# Side-chain replacements in a nanobody designed against an SMc04008-like domain-containing protein

The starting design is a 117-residue nanobody (VHH) that sits on a largely helical surface of its target, an SMc04008-like domain-containing protein from Pseudomonadota.

Target sequence: MTNSVPAPPMDVDIPDEVAAQAFRRLVRHLRHRHDAENIDLMGLAGFCRNCLADWVQEAGGAEDRDAARRLIYGMDFATWKSRYQGEASEEQLARMKESVAKNADHP

Starting design: EVQLVESGGGLVQPGRSLTLSCAASGFSTDNDFMGWYRQAPGKQRELVAAIFRDFTYYADSVKGRFTISRDNAKNSIYLQMNSLRPEDTALYYCAAEPGGINSPIYWGQGTQVTVSS

Computed backbone of the complex, before any changes:
Amino acid sequence: MTNSVPAPPMDVDIPDEVAAQAFRRLVRHLRHRHDAENIDLMGLAGFCRNCLADWVQEAGGAEDRDAARRLIYGMDFATWKSRYQGEASEEQLARMKESVAKNADHP
Amino acid sequence: EVQLVESGGGLVQPGRSLTLSCAASGFSTDNDFMGWYRQAPGKQRELVAAIFRDFTYYADSVKGRFTISRDNAKNSIYLQMNSLRPEDTALYYCAAEPGGINSPIYWGQGTQVTVSS
Repeated sequence: MTNSVPAPPMDVDIPDEVAAQAFRRLVRHLRHRHDAENIDLMGLAGFCRNCLADWVQEAGGAEDRDAARRLIYGMDFATWKSRYQGEASEEQLARMKESVAKNADHP
Repeated sequence: EVQLVESGGGLVQPGRSLTLSCAASGFSTDNDFMGWYRQAPGKQRELVAAIFRDFTYYADSVKGRFTISRDNAKNSIYLQMNSLRPEDTALYYCAAEPGGINSPIYWGQGTQVTVSS
């Protein structure tokens, strides 16, 4: 086993203005790509649009969960879900469970 | 200590409804995989419904009839079972995976649901 390559630092050194513009671009992209369902994003990367909304709320950007979700989706989440999300399959649920379990630690 | 306590089982006639409850202690239910499993005599234990955050899953045999829900204030999940059929007869278990990867699955003791005319 080799440890010759250090893990990347967890600090993210992106200036606030640049980070804000990039984040808004990400949000617009995810709004456009509604074909990428939240359950599949969770299975792939352990986060989804709702995670972004939670992070916005944690940073103080919204007074409650529904307000944060409206910032991310551009509409009420219940409405967005009814339009663009299907029911989870057993395979999607299993993939999501495995993926989310990996969120706890980093190498 | 993690504990799950089911209640709400019973004997009912076909077409009727029951609500199962599962009270959790020793962990918070708000961010964990939780679900309802059932096991009929001579069959494998099967996942009936699950909830994680804003995602729900239902087995095909119960879609449209059963609804899983969570009440974070009471640290509980529920299974609303409508239009019950004799084939829904089983011992129903609440289950939780409160840890991350490789965490044990915690099981309740089970509550019996019997649907008989």

All structures and changes in binding described here are computed, and none is measured. Residues are numbered sequentially along each chain, not by an antibody scheme.

CDR2 supplies much of the starting interface. Binder Phe55 lies among target Asn38, Ile39, Met42 and Met96, binder Phe52 rests on target Met96 and Val100, and binder Tyr57 covers target Ser89, Glu90 and Leu93. Binder Asp54 forms salt bridges with target Arg65 and Arg69, hydrogen-bonds to Asn50, touches Phe77 and makes a backbone hydrogen bond with Lys81. In CDR1, Phe33 meets target Leu93, Met96 and Lys97. In CDR3, Glu97 pairs with target Lys97 and Ile101 contacts target Ala101. Each trial is made from, and compared with, the best design so far, called the template.

Trial 1. The pair p.Tyr58His/p.Ile101Pro ranks better than the starting design. Binder Tyr58 has no stable partner, whereas His58 lies against Glu87 in a target loop and hydrogen-bonds to it. Binder Pro101 touches target Ala101, as isoleucine does. Elsewhere, binder Thr56 gains a main-chain hydrogen bond with target Ala88, and binder Phe33 loses target Met96. The new bonds to the loop are a plausible cause, although this trial cannot separate the replacements. Both enter the template.

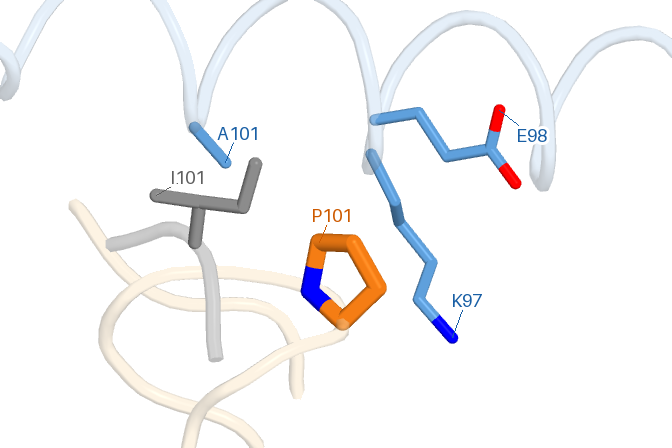
Replacement p.Ile101Pro near target Lys97, Glu98 and Ala101, with the old binder overlaid on the new pose, the old side chain gray, the new one orange and target residues blue. Dashes in these pictures mark polar contacts in a single prediction; only those that persist from model to model count as bonds in the text.

Trial 2. With p.Gly99Val, the modelled interaction gets stronger. Glycine at this CDR3 position makes no lasting contact, but valine reaches Val100 on a target helix, and binder Glu97 gains packing against target Lys97. The benefit probably comes from burying nonpolar surface between the two valines. Binder Val99 is carried forward.

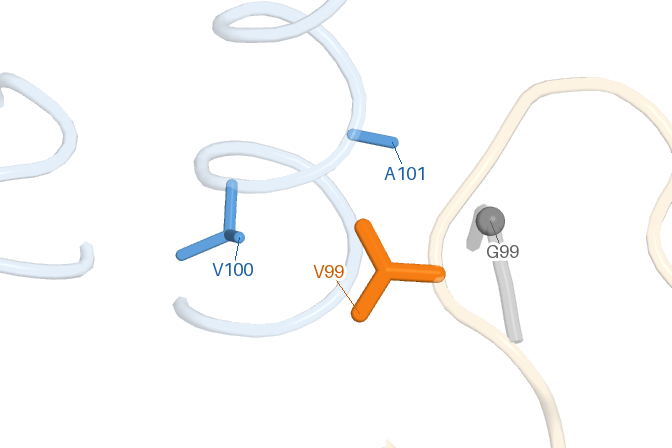
Replacement p.Gly99Val beside target Val100 and Ala101.

Trial 3. The replacement p.Gly100Ile is predicted to be tolerated, with no clear gain. Like glycine, isoleucine only grazes target Ala101, so its larger side chain seems to find little to bury. Binder Val99 and Pro101 both gain contact with that alanine, without benefit to the ranking. The template keeps Gly100.

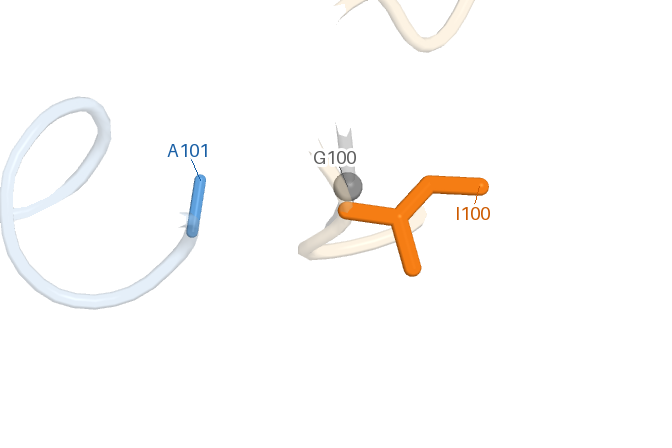
Replacement p.Gly100Ile with target Ala101.

Trial 4. By the model, p.Phe33Asp makes the design less likely to bind. In the template, the CDR1 ring lies on target Met96 and Lys97. Aspartate keeps the lysine and adds a salt bridge to it, but gives up the methionine. Binder Val99 also loses target Val100, while binder Phe52 and Arg53 pick up target Lys97 and Met96, respectively. A new charge pair apparently cannot repay the loss of nonpolar cover on this helix, and Phe33 stays.

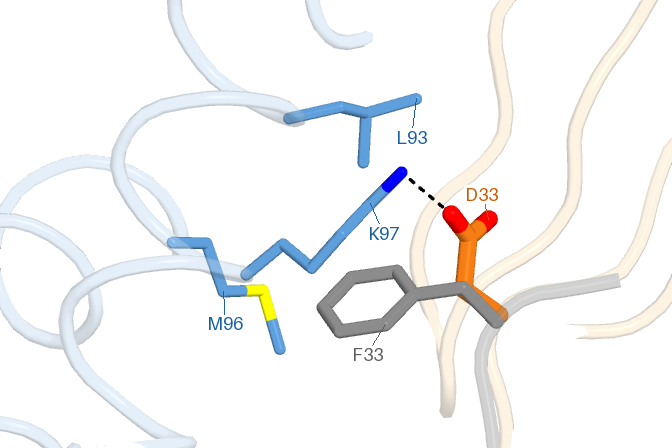
Replacement p.Phe33Asp with target Leu93, Met96 and Lys97.

Trial 5. A design carrying p.Glu97Asp/p.Gly100Val ranks about level with the template. The shorter acid preserves both the packing and the salt bridge with target Lys97, which suggests that either length serves. The new valine finds no consistent partner, although binder Val99 adds contacts with target Lys97 and Ala101. Neither replacement is retained.

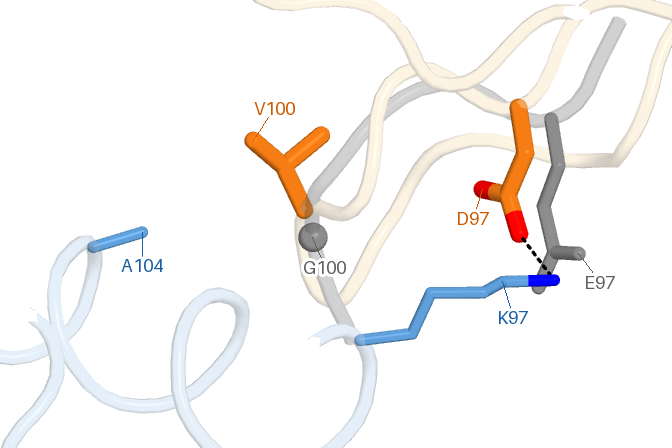
Replacements p.Glu97Asp/p.Gly100Val with target Lys97 and Ala104.

Trial 6. The combination p.Asp54Tyr/p.Phe55Trp is predicted to be damaging. Binder Tyr54 remains in contact with target Phe77 and Lys81 and hydrogen-bonds to Asn38, but lacks aspartate's bond to Asn50 and salt bridge with Arg69. Binder Trp55 touches the same residues as phenylalanine. Loss of the charge pair is a likely cause, though the bulkier ring at position 55 may contribute. The template is unchanged.

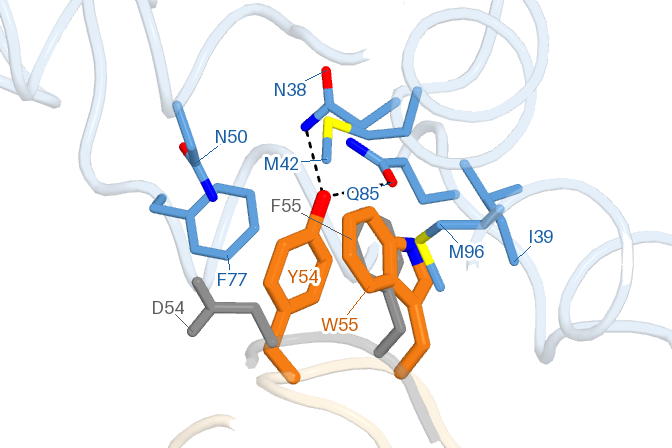
Replacements p.Asp54Tyr/p.Phe55Trp among target Asn38, Ile39, Met42, Asn50, Phe77 and Met96.

Trial 7. The modelled interaction gets weaker with p.Phe33Gln/p.Phe52Tyr. Binder Gln33 retains target Lys97 but not Met96, and binder Phe55 also loses that methionine. Binder Tyr52 rests on it just as phenylalanine does. As in trial 4, a polar residue at position 33 may cover the helix less well, but the effects of the two replacements are not separated here. Both are discarded.

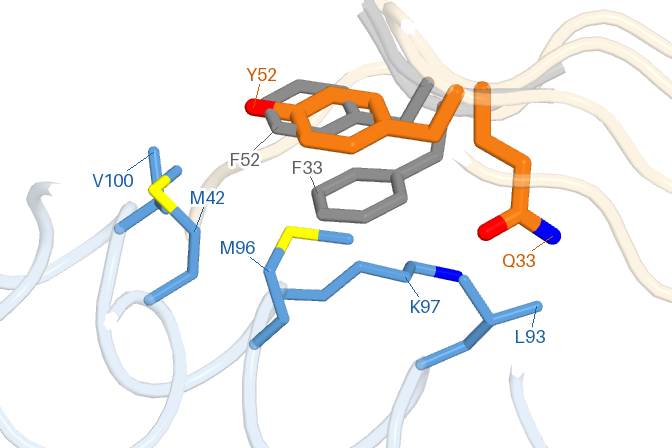
Replacements p.Phe33Gln/p.Phe52Tyr with target Met42, Leu93, Met96, Lys97 and Val100.

Trial 8. The single replacement p.Phe55Lys ranks far worse. Phenylalanine occupies a mostly nonpolar site formed by target Asn38, Ile39, Met42 and Met96. The lysine variant cannot be placed reliably on the target, so its contacts are unknown. Putting a flexible, charged side chain into such a site is expected to be costly, and Phe55 remains.

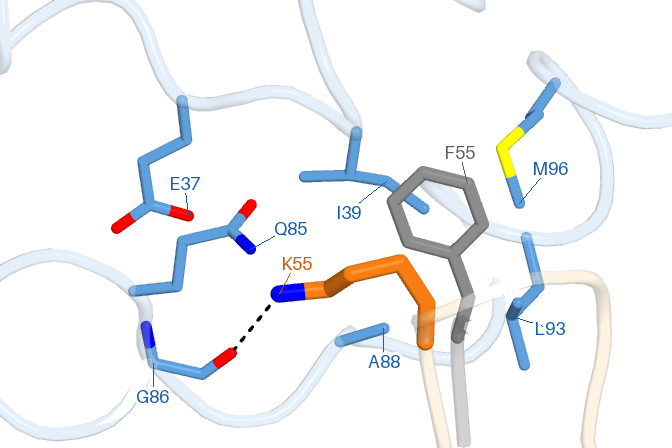
Replacement p.Phe55Lys, with target residues including Glu37, Ile39, Gln85, Leu93 and Met96.

Trial 9. With p.Phe52Trp/p.Asp54Pro, the design is much less likely to bind, by the model. Binder Trp52 extends beyond target Met96 to Met42 and Val100. Binder Pro54 keeps only the backbone hydrogen bond with target Lys81, losing Asn50, Arg69 and Phe77. Proline removes the charge and may strain the CDR2 turn, which could outweigh any benefit from the larger ring. Neither replacement is tested alone or kept.

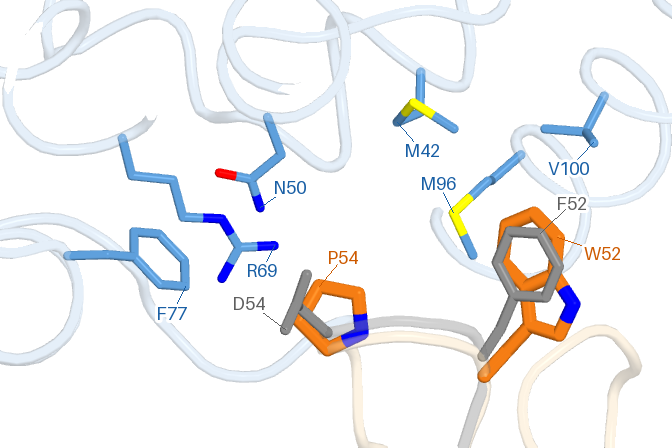
Replacements p.Phe52Trp/p.Asp54Pro with target Met42, Asn50, Arg69, Phe77, Met96 and Val100.

Trial 10. Introducing p.Phe55Leu weakens the modelled interaction. Leucine holds on to target Ile39 but no longer reaches Asn38, Met42 or Met96, and binder Glu97 loses its packing against target Lys97. Hydrophobicity alone therefore seems insufficient: the site appears to need the reach and flat face of the phenyl ring. The template stands.

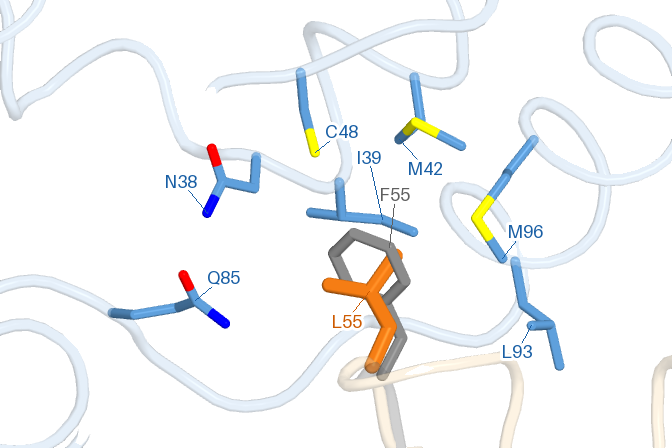
Replacement p.Phe55Leu with target Asn38, Ile39, Met42 and Met96.

Trial 11. The double reversion p.His58Tyr/p.Val99Gly is predicted to be severely damaging. In the template, His58 lies against target Glu87 and makes both side-chain and backbone hydrogen bonds with it, whereas tyrosine scarcely reaches it. Binder Gly99 gives up the contact with target Val100. The result agrees with trials 1 and 2 without showing how the loss divides, and His58 and Val99 are kept.

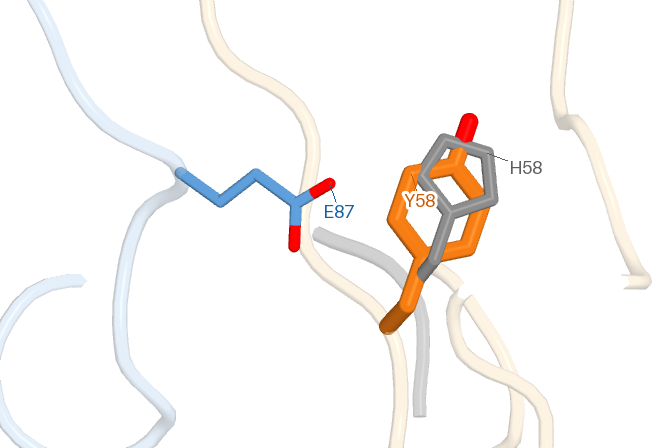
Replacement p.His58Tyr beside target Glu87.

Trial 12. The pair p.Asp30Glu/p.Phe52Tyr is predicted to be advantageous. In CDR1, Asp30 has no regular partner, but glutamate, longer by one methylene, forms a salt bridge with target Arg65. Binder Tyr52 keeps the contact with target Met96, and binder Phe33 gains target Val100. The salt bridge is the more evident explanation, although a contribution from tyrosine cannot be excluded. Both replacements pass into the template.

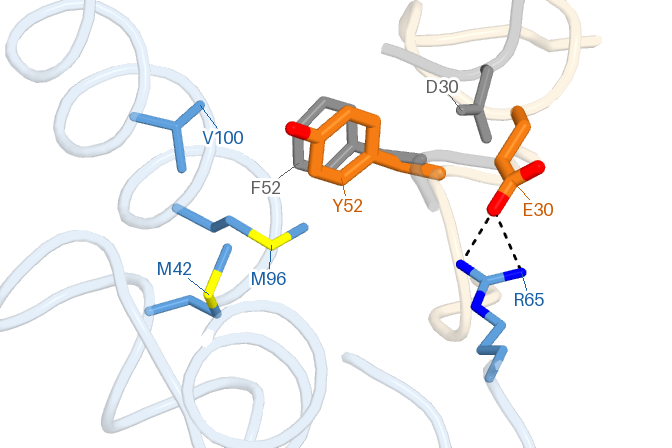
Replacements p.Asp30Glu/p.Phe52Tyr with target Met42, Arg65, Met96 and Val100.

Trial 13. The modelled interaction gets much weaker with p.Asp54Gly/p.Tyr57Val. Of aspartate's contacts, glycine retains only the backbone bond with target Lys81. Valine touches target Ala88, Ser89 and Glu90, but lacks tyrosine's contact with Leu93 and hydrogen bond to Glu90. Binder Thr56 also loses its hydrogen bond to target Glu87, and binder Glu97 its packing on target Lys97, while binder Phe33 gains target Met96. Both smaller side chains may share in the loss, and neither is adopted.

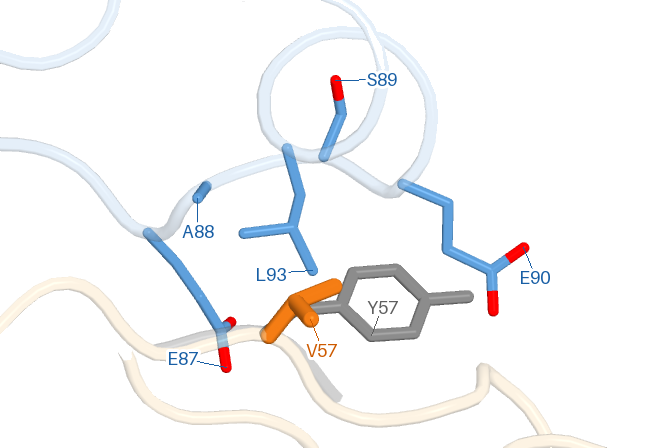
Replacement p.Tyr57Val along target Glu87, Ala88, Ser89, Glu90 and Leu93.

Trial 14. The ranking is essentially unchanged by p.Gly100Arg/p.Ile105Thr. Arginine gives up glycine's faint touch on target Ala101, and neither residue at binder position 105 engages the target steadily. Binder Phe33 gains target Met96, while binder Tyr57 loses its hydrogen bond to target Glu90. Both CDR3 side chains seem to lie outside the working interface, and the template stays as it is.

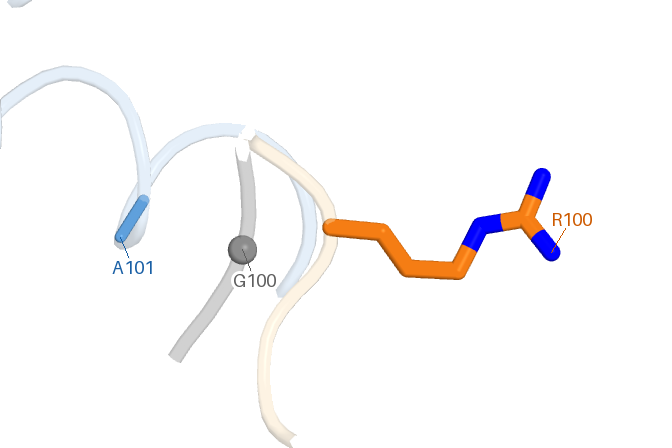
Replacement p.Gly100Arg with target Ala101.

Trial 15. The variant p.Asp54Tyr/p.Thr56Tyr ranks worse. Binder Tyr54 lies against target Asn50 and Phe77, but the salt bridge with Arg69 and the hydrogen bonds to Asn50 and Lys81 disappear. Binder Tyr56 keeps the main-chain bond with target Ala88 and trades a hydrogen bond to Glu87 for simple contact. Binder Tyr57 gains target Ala88 and loses Leu93. Aromatic bulk seems a poor substitute for these polar bonds, and the pair is dropped.

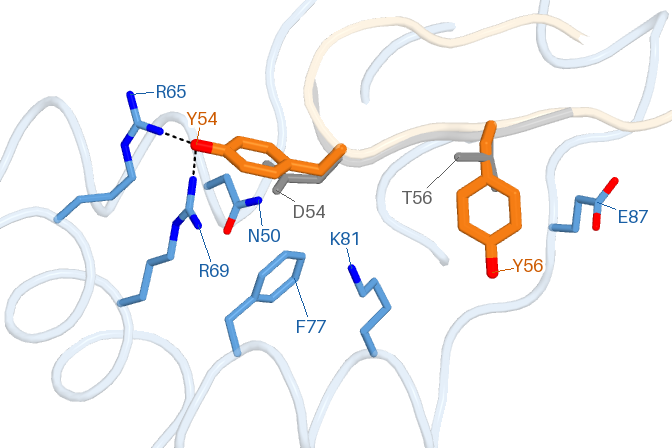
Replacements p.Asp54Tyr/p.Thr56Tyr with target Asn50, Arg65, Arg69, Phe77, Lys81 and Glu87.

Trial 16. By the model, binding is far less likely with p.Tyr52Asn/p.Phe55Leu. In the template, both rings meet target Met96, and Phe55 also reaches Asn38, Ile39 and Met42. No dependable arrangement emerges for the variant, so there are no new contacts to interpret. Leucine alone is unfavorable in trial 10, and removing the neighboring ring plausibly compounds the loss. Both aromatic residues stay.

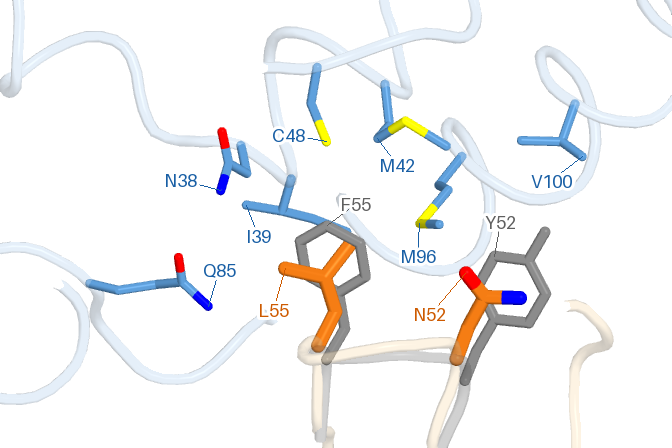
Replacements p.Tyr52Asn/p.Phe55Leu with target Asn38, Ile39, Met42, Met96 and Val100.

Trial 17. Together, p.Tyr52Phe/p.Phe55His are predicted to be damaging. Binder His55 keeps target Asn38, Ile39 and Met96 but loses Met42, while binder Phe52 adds target Lys97 and Val100 to Met96. Binder Leu47 and Arg53 gain target Glu90 and Met96, respectively, and binder Phe33 loses target Val100. A smaller, more polar ring probably suits position 55 less well, though the reversion at position 52 may also matter. Neither is carried forward.

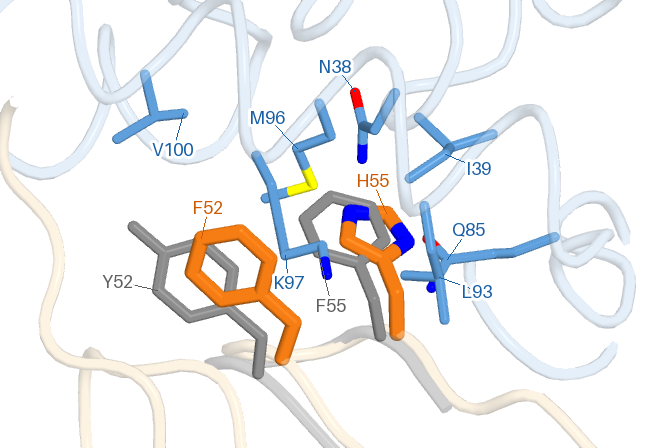
Replacements p.Tyr52Phe/p.Phe55His with target Asn38, Ile39, Met96, Lys97 and Val100.

Trial 18. The reversion p.Pro101Ile is predicted to be tolerated, ranking about the same. Isoleucine rests on target Ala101, which proline only brushes, yet the closer contact brings no evident benefit. This suggests that His58 accounts for the gain in trial 1, although the surrounding sequence now differs. Pro101 is retained.

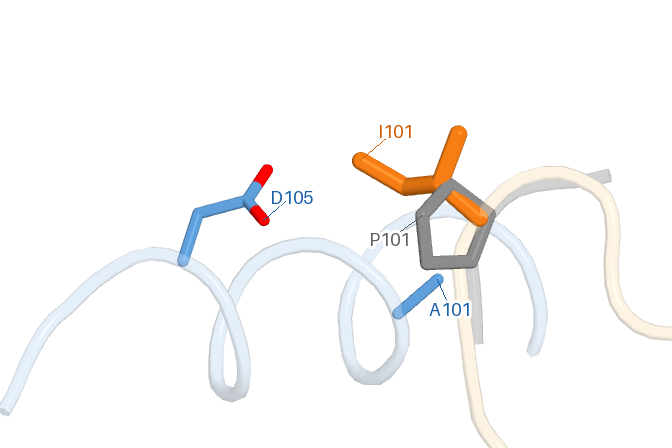
Replacement p.Pro101Ile with target Ala101 and Asp105.

The best design overall is the template established in trial 12, which carries p.Asp30Glu/p.Phe52Tyr/p.Tyr58His/p.Gly99Val/p.Ile101Pro. It ranks far better than the starting design, and its interface is predicted with confidence.

Final design: EVQLVESGGGLVQPGRSLTLSCAASGFSTENDFMGWYRQAPGKQRELVAAIYRDFTYHADSVKGRFTISRDNAKNSIYLQMNSLRPEDTALYYCAAEPVGPNSPIYWGQGTQVTVSS

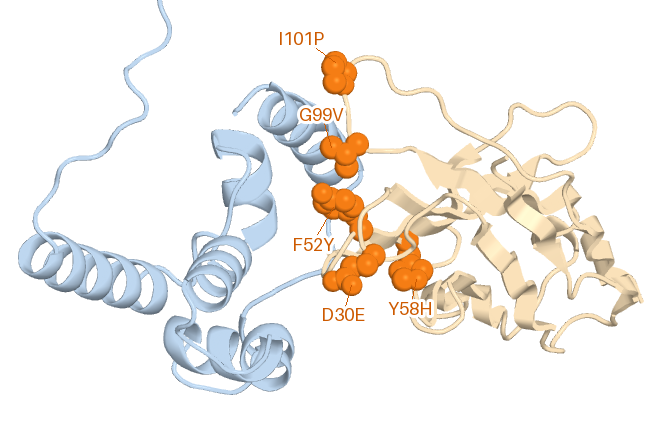
The final complex, with the target pale blue, the binder pale orange and the side chains that differ from the start shown as orange spheres.

Against this target, the predictions favor a binder centered on CDR2, with an acid next to a nonpolar ring. Binder Asp54 engages target Asn50 and Arg69, and every variant lacking it ranks worse, though always alongside a second replacement. Binder Phe55 suits the site around target Ile39, Met42 and Met96. Aromatic residues at binder positions 33 and 52, with Val99, cover the target helix from Leu93 to Val100. Binder Thr56, Tyr57 and His58 supply hydrogen bonds along target Glu87 to Glu90. Glutamate at binder position 30 and either acid at 97 complement target Arg65 and Lys97, respectively.

The predictions disfavor lysine or leucine at binder position 55 and aspartate at 33. On the less direct evidence of paired replacements, they also disfavor other rings at 55, loss of the acid at 54 and smaller side chains at 52 or 57. Binder positions 100, 101 and 105 tolerate the replacements tried but offer little predicted gain.